Designing a Nanobody Against the Flagellar Protein FliJ

The target is FliJ from Alcaligenaceae, a protein of the bacterial flagellar export apparatus; the chain shown may be one domain of it. The binder is a nanobody, a single antibody domain that makes its contacts mainly through three loops, CDR1, CDR2 and CDR3. Both chains are numbered sequentially from their first residue.

Target sequence: MKANASLQTLVDLSQNKVDDAARHLQELRTERDAAHSQLDMLQTYRQDYAQRLLNVGQTGVTMANYHNFRRFIVTLDQAISQQNSVIQALEEKMEQGRQLWYGHLQRLKAYETLIDRRLQTQQVQQQRMEQRNSDEIAARLFTRSQTAY

Parent sequence at the outset: QVQLQESGGGTVQPGGSLKLSCSAAPELFSRGYAMGWFRQAPGQEREFVAGISGSDGSTYYADSVKGRFTISRDNAMNAVYLQMNSVKAEDTAVYYCAAARHVLLLAHGMGIDYWGQGTQVTVSS

The two are predicted to dock like this:
Amino acid sequence: MKANASLQTLVDLSQNKVDDAARHLQELRTERDAAHSQLDMLQTYRQDYAQRLLNVGQTGVTMANYHNFRRFIVTLDQAISQQNSVIQALEEKMEQGRQLWYGHLQRLKAYETLIDRRLQTQQVQQQRMEQRNSDEIAARLFTRSQTAY
Amino acid sequence: QVQLQESGGGTVQPGGSLKLSCSAAPELFSRGYAMGWFRQAPGQEREFVAGISGSDGSTYYADSVKGRFTISRDNAMNAVYLQMNSVKAEDTAVYYCAAARHVLLLAHGMGIDYWGQGTQVTVSS
């Protein structure tokens, strides 16, 4: 009883760590999803701008206009590259968070296994005591019946 | 419809401080637009002053204002601020709030989707 109560405290603490790690992973997932949405917005913008450049080429373009369009595309590609780096950093943090979460989960399972084994041991000991008590009572009852009137 | 509205302009002495505010439509914040400030002195082209990323809060500054100006973002108030410290006569200009899809586009003056109407800052004795 008292040993199982102490193990239950460790289970509860381990469960809190599992829950905290899962919450952090969900926060990171939300951030990663928002970063992907921004990447999609940038990629759509790039596609639209590339189409405008094709249209300008069909109607004629000055060297200054062409240079400005090229600079914009380079800058936009740099923004897309930066956004991909943000996503990659978030994915690395998520992998680290998954490893931490798994570690806490394994500790929780270990404590739960110990509780189960102690309960099984207590049940076997209780059954042995009950069998001895039953045997002892039967022996006493048998002795009395042989001596009764 | 007006997407950006500046406030806080006025007259300030050299070496003094002034804080500009830009109120933005909430969807610009929820969609993660980068926000920033440009300025235009009489007879000059509009120039980048400061920008802040909508995704990670990274900030960018023109060399002429580094260490003196600070940009900040308040997502709850849908506002961007420019704290101007140690102002100089050269800071006299109309200041415009701007929004772009990414802070690098903003910092290079490219792909600006929205402009404010401007607020005058005058640095004089």

The site lies on helical segments of the target. One stretch runs from Glu31 to Tyr49, the other from Arg71 to Leu90. Its surface mixes nonpolar side chains (Met41, Leu42, Phe72, Leu76, Ala79, Val86) with tyrosines (Tyr45, Tyr49) and a band of glutamines (Gln38, Gln78, Gln82, Gln83). Every structure and binding outcome below is computed, not measured in a laboratory. A mutation is carried forward only if computed binding goes up; otherwise the next trial returns to the same parent sequence.

Trial 1. Two CDR3 mutations are made together, His102 to Asp and Leu105 to Asn. Computed binding goes down sharply. In the parent sequence, His102 packs against the target's Leu42, Ala79 and Gln82 and hydrogen-bonds to Gln82, while Leu105 sits against Tyr45, Phe72, Thr75 and Leu76. The variant has no reliable predicted placement, so its contacts cannot be read. A likely reason is that a charged and a polar side chain suit these largely nonpolar surroundings poorly, though the pair cannot be separated.

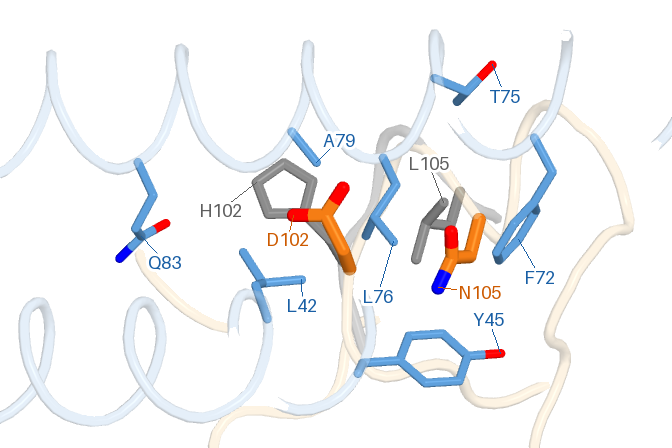
His102 to Asp and Leu105 to Asn laid onto the earlier pose, near target residues Leu42, Tyr45, Phe72 and Ala79, with old side chains gray, new ones orange and the target's blue. In every panel, a dashed line is a polar contact in that particular model; the text follows the consensus of the predictions, so the two can differ.

Trial 2. Ser55 to Ile in CDR2 is combined with Arg101 to Pro in CDR3. Computed binding goes down. Ser55 makes only slight contact with the target's Gln38 and Gln83, whereas Arg101 lies along Met41 and Tyr45. The prediction does not settle on a pose for the variant. Proline is much shorter than arginine and probably covers those two target residues less well, but the share owed to isoleucine is unknown.

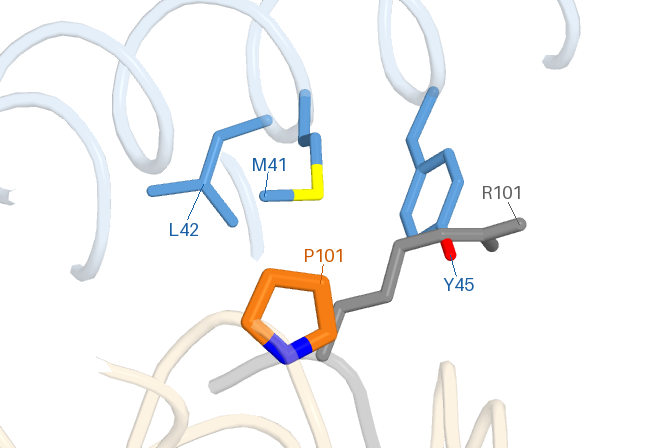
Arg101 to Pro beside target residues Met41, Leu42 and Tyr45.

Trial 3. The single mutation is Asp56 to Thr, in CDR2. It sends computed binding down. Asp56 does little in the parent sequence beyond grazing the target's Val86, and the variant's pose is too uncertain to show what replaces that touch. The contacts do not explain the loss.

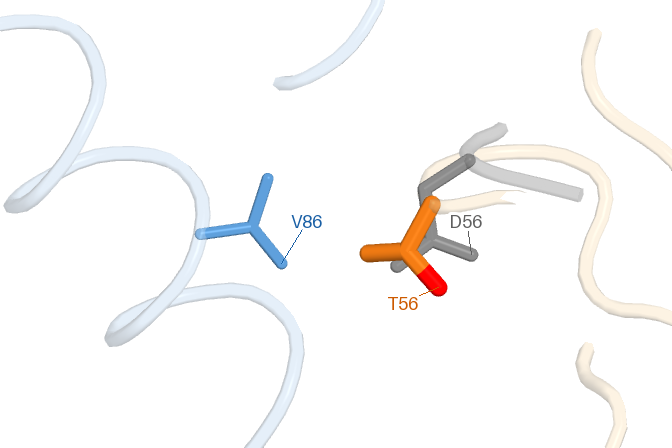
Asp56 to Thr near target residue Val86.

Trial 4. Tyr60 to His in CDR2 comes with His102 to Ser in CDR3, and computed binding drops a long way. Both original side chains hydrogen-bond to the target's Gln82, and His102 also packs on Leu42 and Ala79. No trustworthy arrangement emerges for the variant. Serine is smaller than histidine and probably fills the space beside Leu42 and Ala79 less well; what the change at 60 contributes stays open.

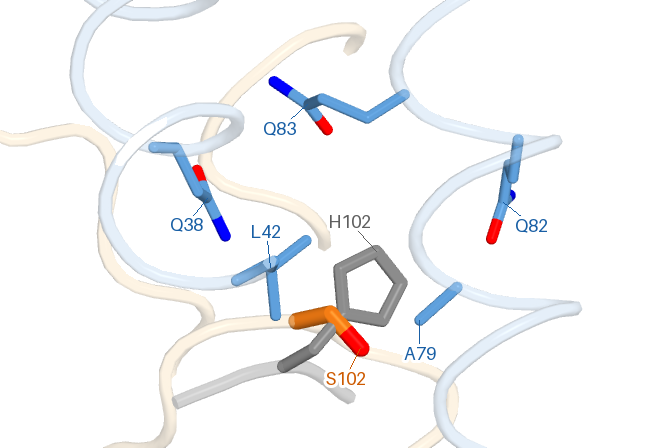
His102 to Ser near target residues Leu42, Ala79, Gln82 and Gln83.

Trial 5. Neighboring CDR3 residues change here, Met110 to Leu and Gly111 to Ser. The result is a large fall in computed binding. Met110 packs against the target's Arg71, Phe72 and Thr75; Gly111, with no side chain, only brushes Tyr45 and Phe72. The variant's placement is not dependable. Leucine is nonpolar like methionine, so lost polarity match is no explanation at 110, and the contacts do not show which mutation does the harm.

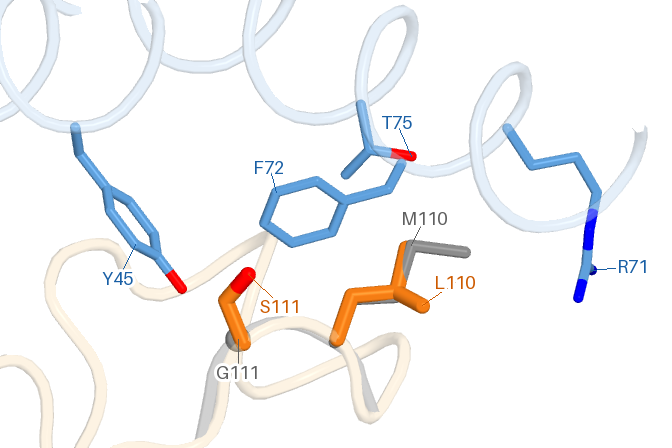
Met110 to Leu and Gly111 to Ser laid onto the earlier pose, near target residues Tyr45, Arg71, Phe72 and Thr75.

Trial 6. The mutations are Gly32 to Phe in CDR1 and Asp56 to Thr in CDR2. Together they lower computed binding greatly. Through its backbone, Gly32 hydrogen-bonds to the target's Gln38, while Asp56 only skims Val86. The model offers no firm pose for the variant. Phenylalanine puts a large ring where there was no side chain, which may crowd the loop against the helix. Thr56 also lowers computed binding alone, so the blame is shared at least in part.

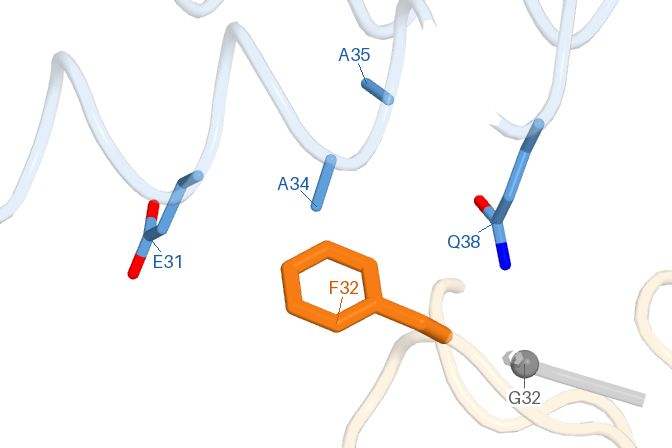
Gly32 to Phe near target residues Glu31, Ala34 and Gln38.

Trial 7. Arg31 to Leu in CDR1 is paired with Met110 to Ile in CDR3. Computed binding falls far below that of the parent sequence. Arg31 has only light contact with the target's Gln38 and Met41; Met110 is the more engaged of the two, packing on Arg71, Phe72 and Thr75. Again the variant cannot be placed with confidence. Isoleucine is nonpolar but differently shaped from methionine, and may fit this patch less well, though the trial does not isolate it.

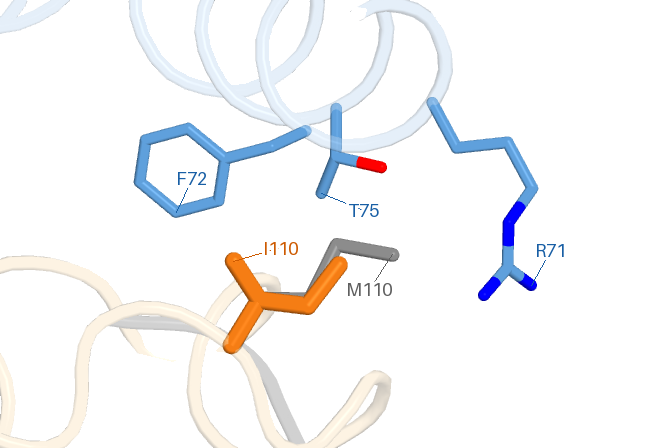
Met110 to Ile laid onto the earlier pose, near target residues Arg71, Phe72 and Thr75.

Trial 8. One CDR3 residue changes, Gly111 to Leu. Computed binding goes up by a large margin, and Leu111 joins the parent sequence. Where glycine merely grazed the target's Tyr45 and Phe72, leucine packs on Tyr45 and Tyr49. Arg101 gains a hydrogen bond to Gln38 and packs on it, and Ser55 now packs on Val86. In exchange, the Gly32 backbone bond to Gln38, the His102 bond to Gln82 and the Leu105 packing on Phe72 disappear. The gain plausibly comes from a nonpolar side chain covering the tyrosines.

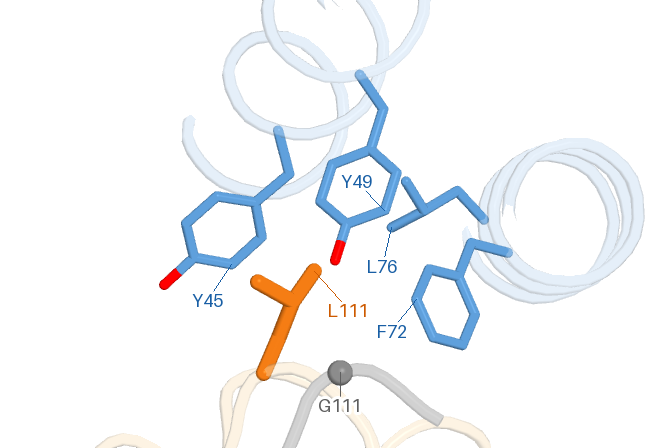
Gly111 to Leu beside target residues Tyr45, Tyr49, Phe72 and Leu76.

Trial 9. Arg31 to Glu in CDR1 and Asp56 to Pro in CDR2 are introduced together. Computed binding goes up, and both mutations are carried forward. The binder's residue 31 hydrogen-bonds to the target's Gln38 before and after, through its backbone, so the new side chain does not disturb that link. Pro56 lightly touches the target's Glu31 as well as Val86. Next to it, Ser55 gives up a hydrogen bond to Gln83 and packing on Val86, and instead bonds to and packs on the target's Glu31. The contacts do not say which mutation earns the gain.

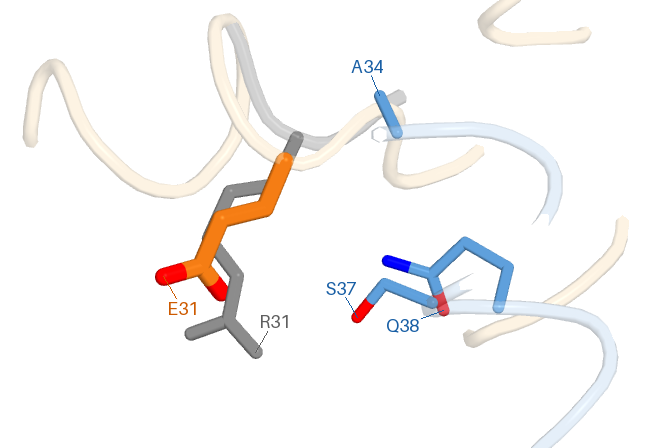
Arg31 to Glu near target residues Ala34, Ser37 and Gln38.

Trial 10. Gly32 to Asp, in CDR1, is tested alone. Computed binding goes down heavily. In the current parent sequence Gly32 makes only faint contact with the target's Ala34 and Gln38, and the variant yields no pose worth reading. A side chain of any kind may be hard to fit this close to the helix.

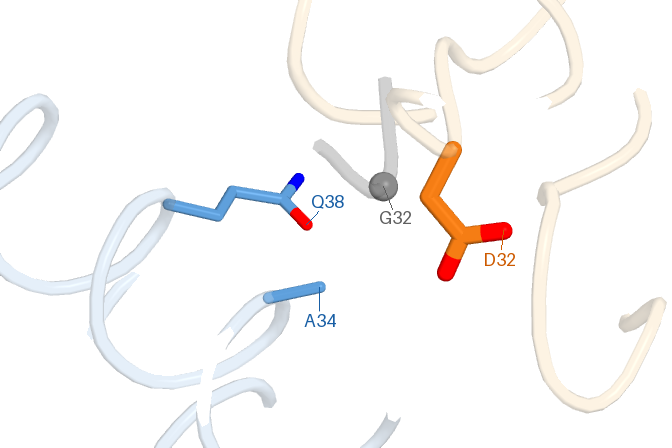
Gly32 to Asp near target residues Ala34 and Gln38.

Trial 11. The same glycine is changed again, Gly32 to Ile. There is another steep drop in computed binding. The starting contacts are the same slight ones with Ala34 and Gln38, and the new pose is equally unclear. Isoleucine is nonpolar where aspartate is charged, so added bulk, rather than charge, is the likelier common problem.

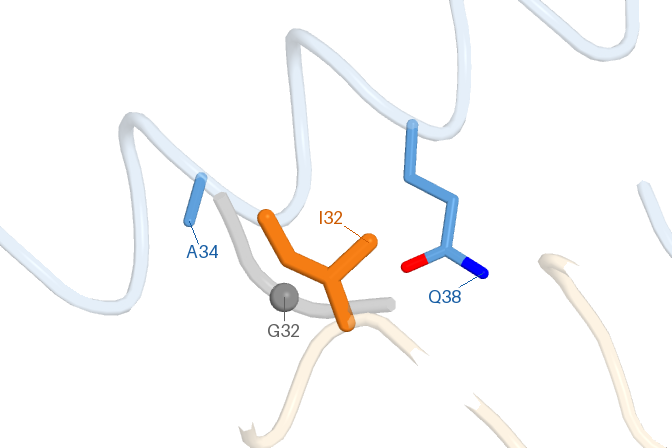
Gly32 to Ile near target residues Ala34 and Gln38.

Trial 12. Two adjacent CDR3 leucines are altered, Leu104 to Phe and Leu105 to Ala. Computed binding is far lower than for the parent sequence. Leu104 packs on the target's Gln78, Ala79 and Gln82, and Leu105 lightly meets Leu42, Thr75 and Leu76. No clear structure is predicted for the variant. One side chain grows and the other shrinks, so the fit of both probably suffers, but their effects cannot be told apart.

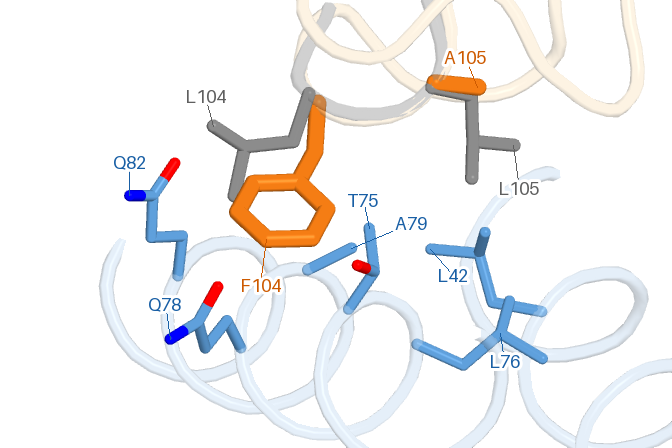
Leu104 to Phe and Leu105 to Ala laid onto the earlier pose, near target residues Leu42, Leu76, Ala79 and Gln82.

Trial 13. The mutation is Arg101 to Leu, in CDR3. Computed binding goes down. Arg101 hydrogen-bonds to the target's Gln38 and packs on Gln38, Met41, Leu42 and Tyr45; Leu101 keeps only Met41 and Tyr45. Elsewhere, Asp113 loses its hydrogen bond to Tyr45, His102 its packing on Gln83 and Leu111 its packing on Leu76, while Gly32 regains a backbone bond to Gln38. Leucine cannot hydrogen-bond through its side chain, which probably accounts for part of the loss.

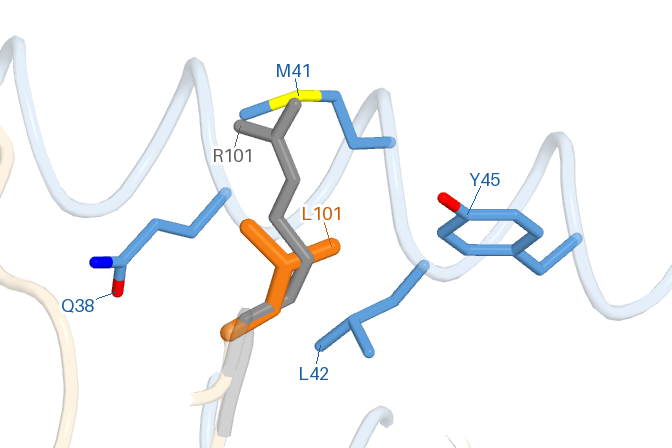
Arg101 to Leu beside target residues Gln38, Met41, Leu42 and Tyr45.

Trial 14. At the same position, Arg101 is changed to His. Computed binding is essentially unchanged, and the parent sequence keeps arginine. His101 reproduces the hydrogen bond to the target's Gln38 and the packing on Gln38, Met41, Leu42 and Tyr45. Histidine is smaller, but it too is polar and can serve both roles, which likely explains the tie.

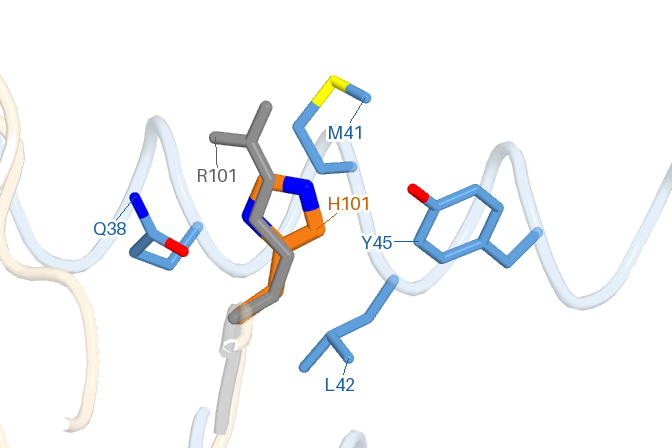
Arg101 to His beside target residues Gln38, Met41, Leu42 and Tyr45.

Trial 15. Arg101 to Pro now appears without a partner. The outcome is a severe decline in computed binding. Pro101 still packs on the target's Met41, Leu42 and Tyr45 but loses both the hydrogen bond and the packing on Gln38. New contacts arise, with Tyr33 on Met41, His102 bonded to Gln82 and Leu111 on Phe72, yet they do not compensate. As with leucine, the missing side-chain bond to Gln38 is the probable cost.

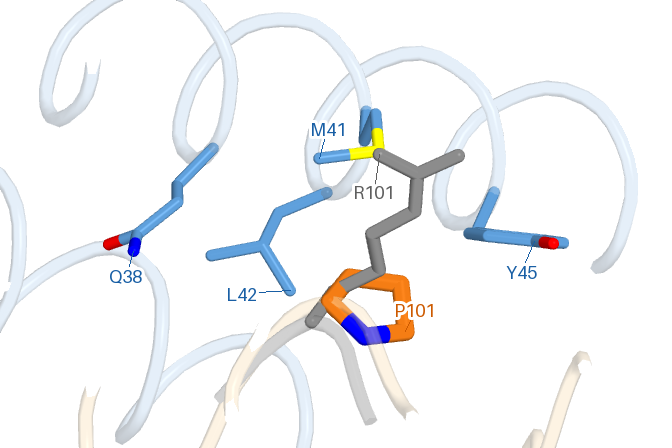
Arg101 to Pro beside target residues Gln38, Met41, Leu42 and Tyr45.

Trial 16. His102 to Thr and Met110 to Leu are made together in CDR3. Computed binding sinks far below the parent sequence. His102 packs on the target's Leu42, Ala79, Gln82 and Gln83, and Met110 on Phe72 and Thr75. The variant's pose is left unresolved. Threonine is smaller than histidine and may leave part of that surface uncovered, although leucine at 110 could be equally responsible.

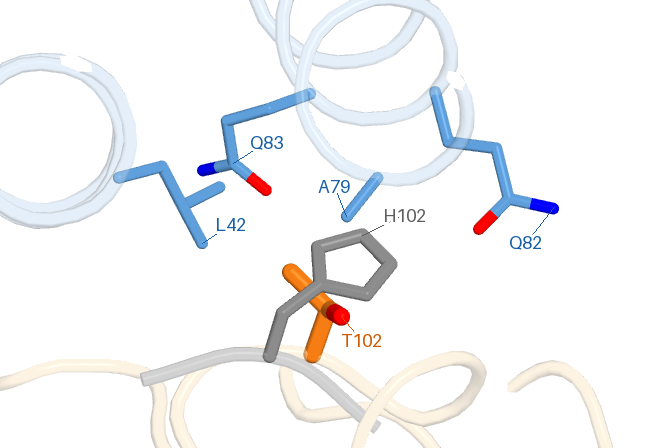
His102 to Thr near target residues Leu42, Ala79, Gln82 and Gln83.

Trial 17. His102 to Asn is made alone. Computed binding goes down. Asn102 still packs on the target's Leu42 and Ala79, but it exchanges packing on Gln82 and Gln83 for hydrogen bonds to them. Leu111 also loses its packing on Tyr49 and Leu76. The new bonds do not make up the difference, perhaps because asparagine lacks histidine's broad aromatic ring.

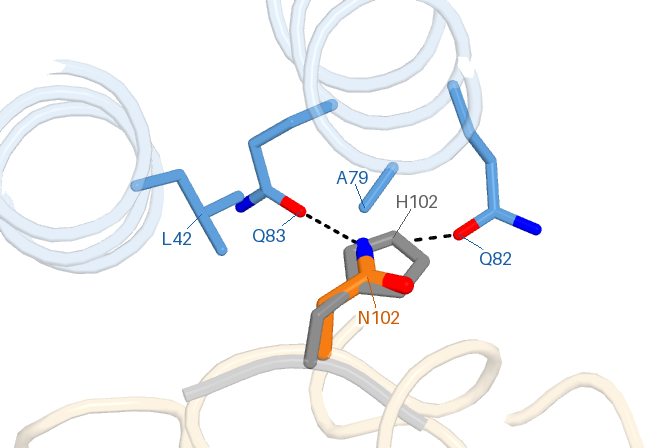
His102 to Asn near target residues Leu42, Ala79, Gln82 and Gln83.

The best design overall is therefore the parent sequence left after trial 9, with Glu31, Pro56 and Leu111. Its computed binding is far above that of the starting design, though its predicted interface carries only moderate confidence.

Final sequence: QVQLQESGGGTVQPGGSLKLSCSAAPELFSEGYAMGWFRQAPGQEREFVAGISGSPGSTYYADSVKGRFTISRDNAMNAVYLQMNSVKAEDTAVYYCAAARHVLLLAHGMLIDYWGQGTQVTVSS

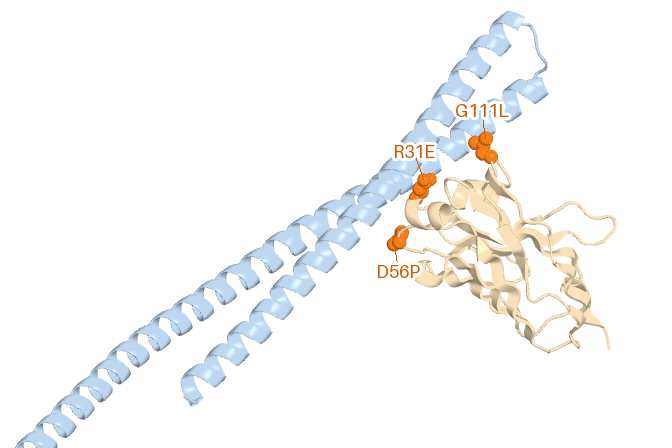
The whole final complex, with the target pale blue, the binder pale orange and the side chains that differ from the start shown as orange spheres.

What does this target want from a binder? The predictions favor a CDR3 that covers the nonpolar and tyrosine-rich surface while still answering the glutamines. At 111, leucine over Tyr45, Tyr49 and Leu76 is the clearest single gain. Position 101 needs a side chain that can both pack and hydrogen-bond to Gln38: arginine and histidine serve equally, while leucine and proline do not. At 102, histidine is favored; asparagine alone is worse, and aspartate, serine and threonine fail only in company, so their separate costs are uncertain.

Leucines at 104 and 105 and methionine at 110 suit their nonpolar surroundings, but every replacement there came with another mutation, so the case for them is suggestive. The same caution covers Tyr60. In CDR1, glycine at 32 is best left alone, since aspartate and isoleucine each cause large predicted losses. Glutamate at 31 and proline at 56 are favored as a pair, not proven singly; threonine at 56 is worse. The predictions thus advise against adding bulk at 32, removing the polar group at 101, or trading the ring at 102 for a smaller side chain.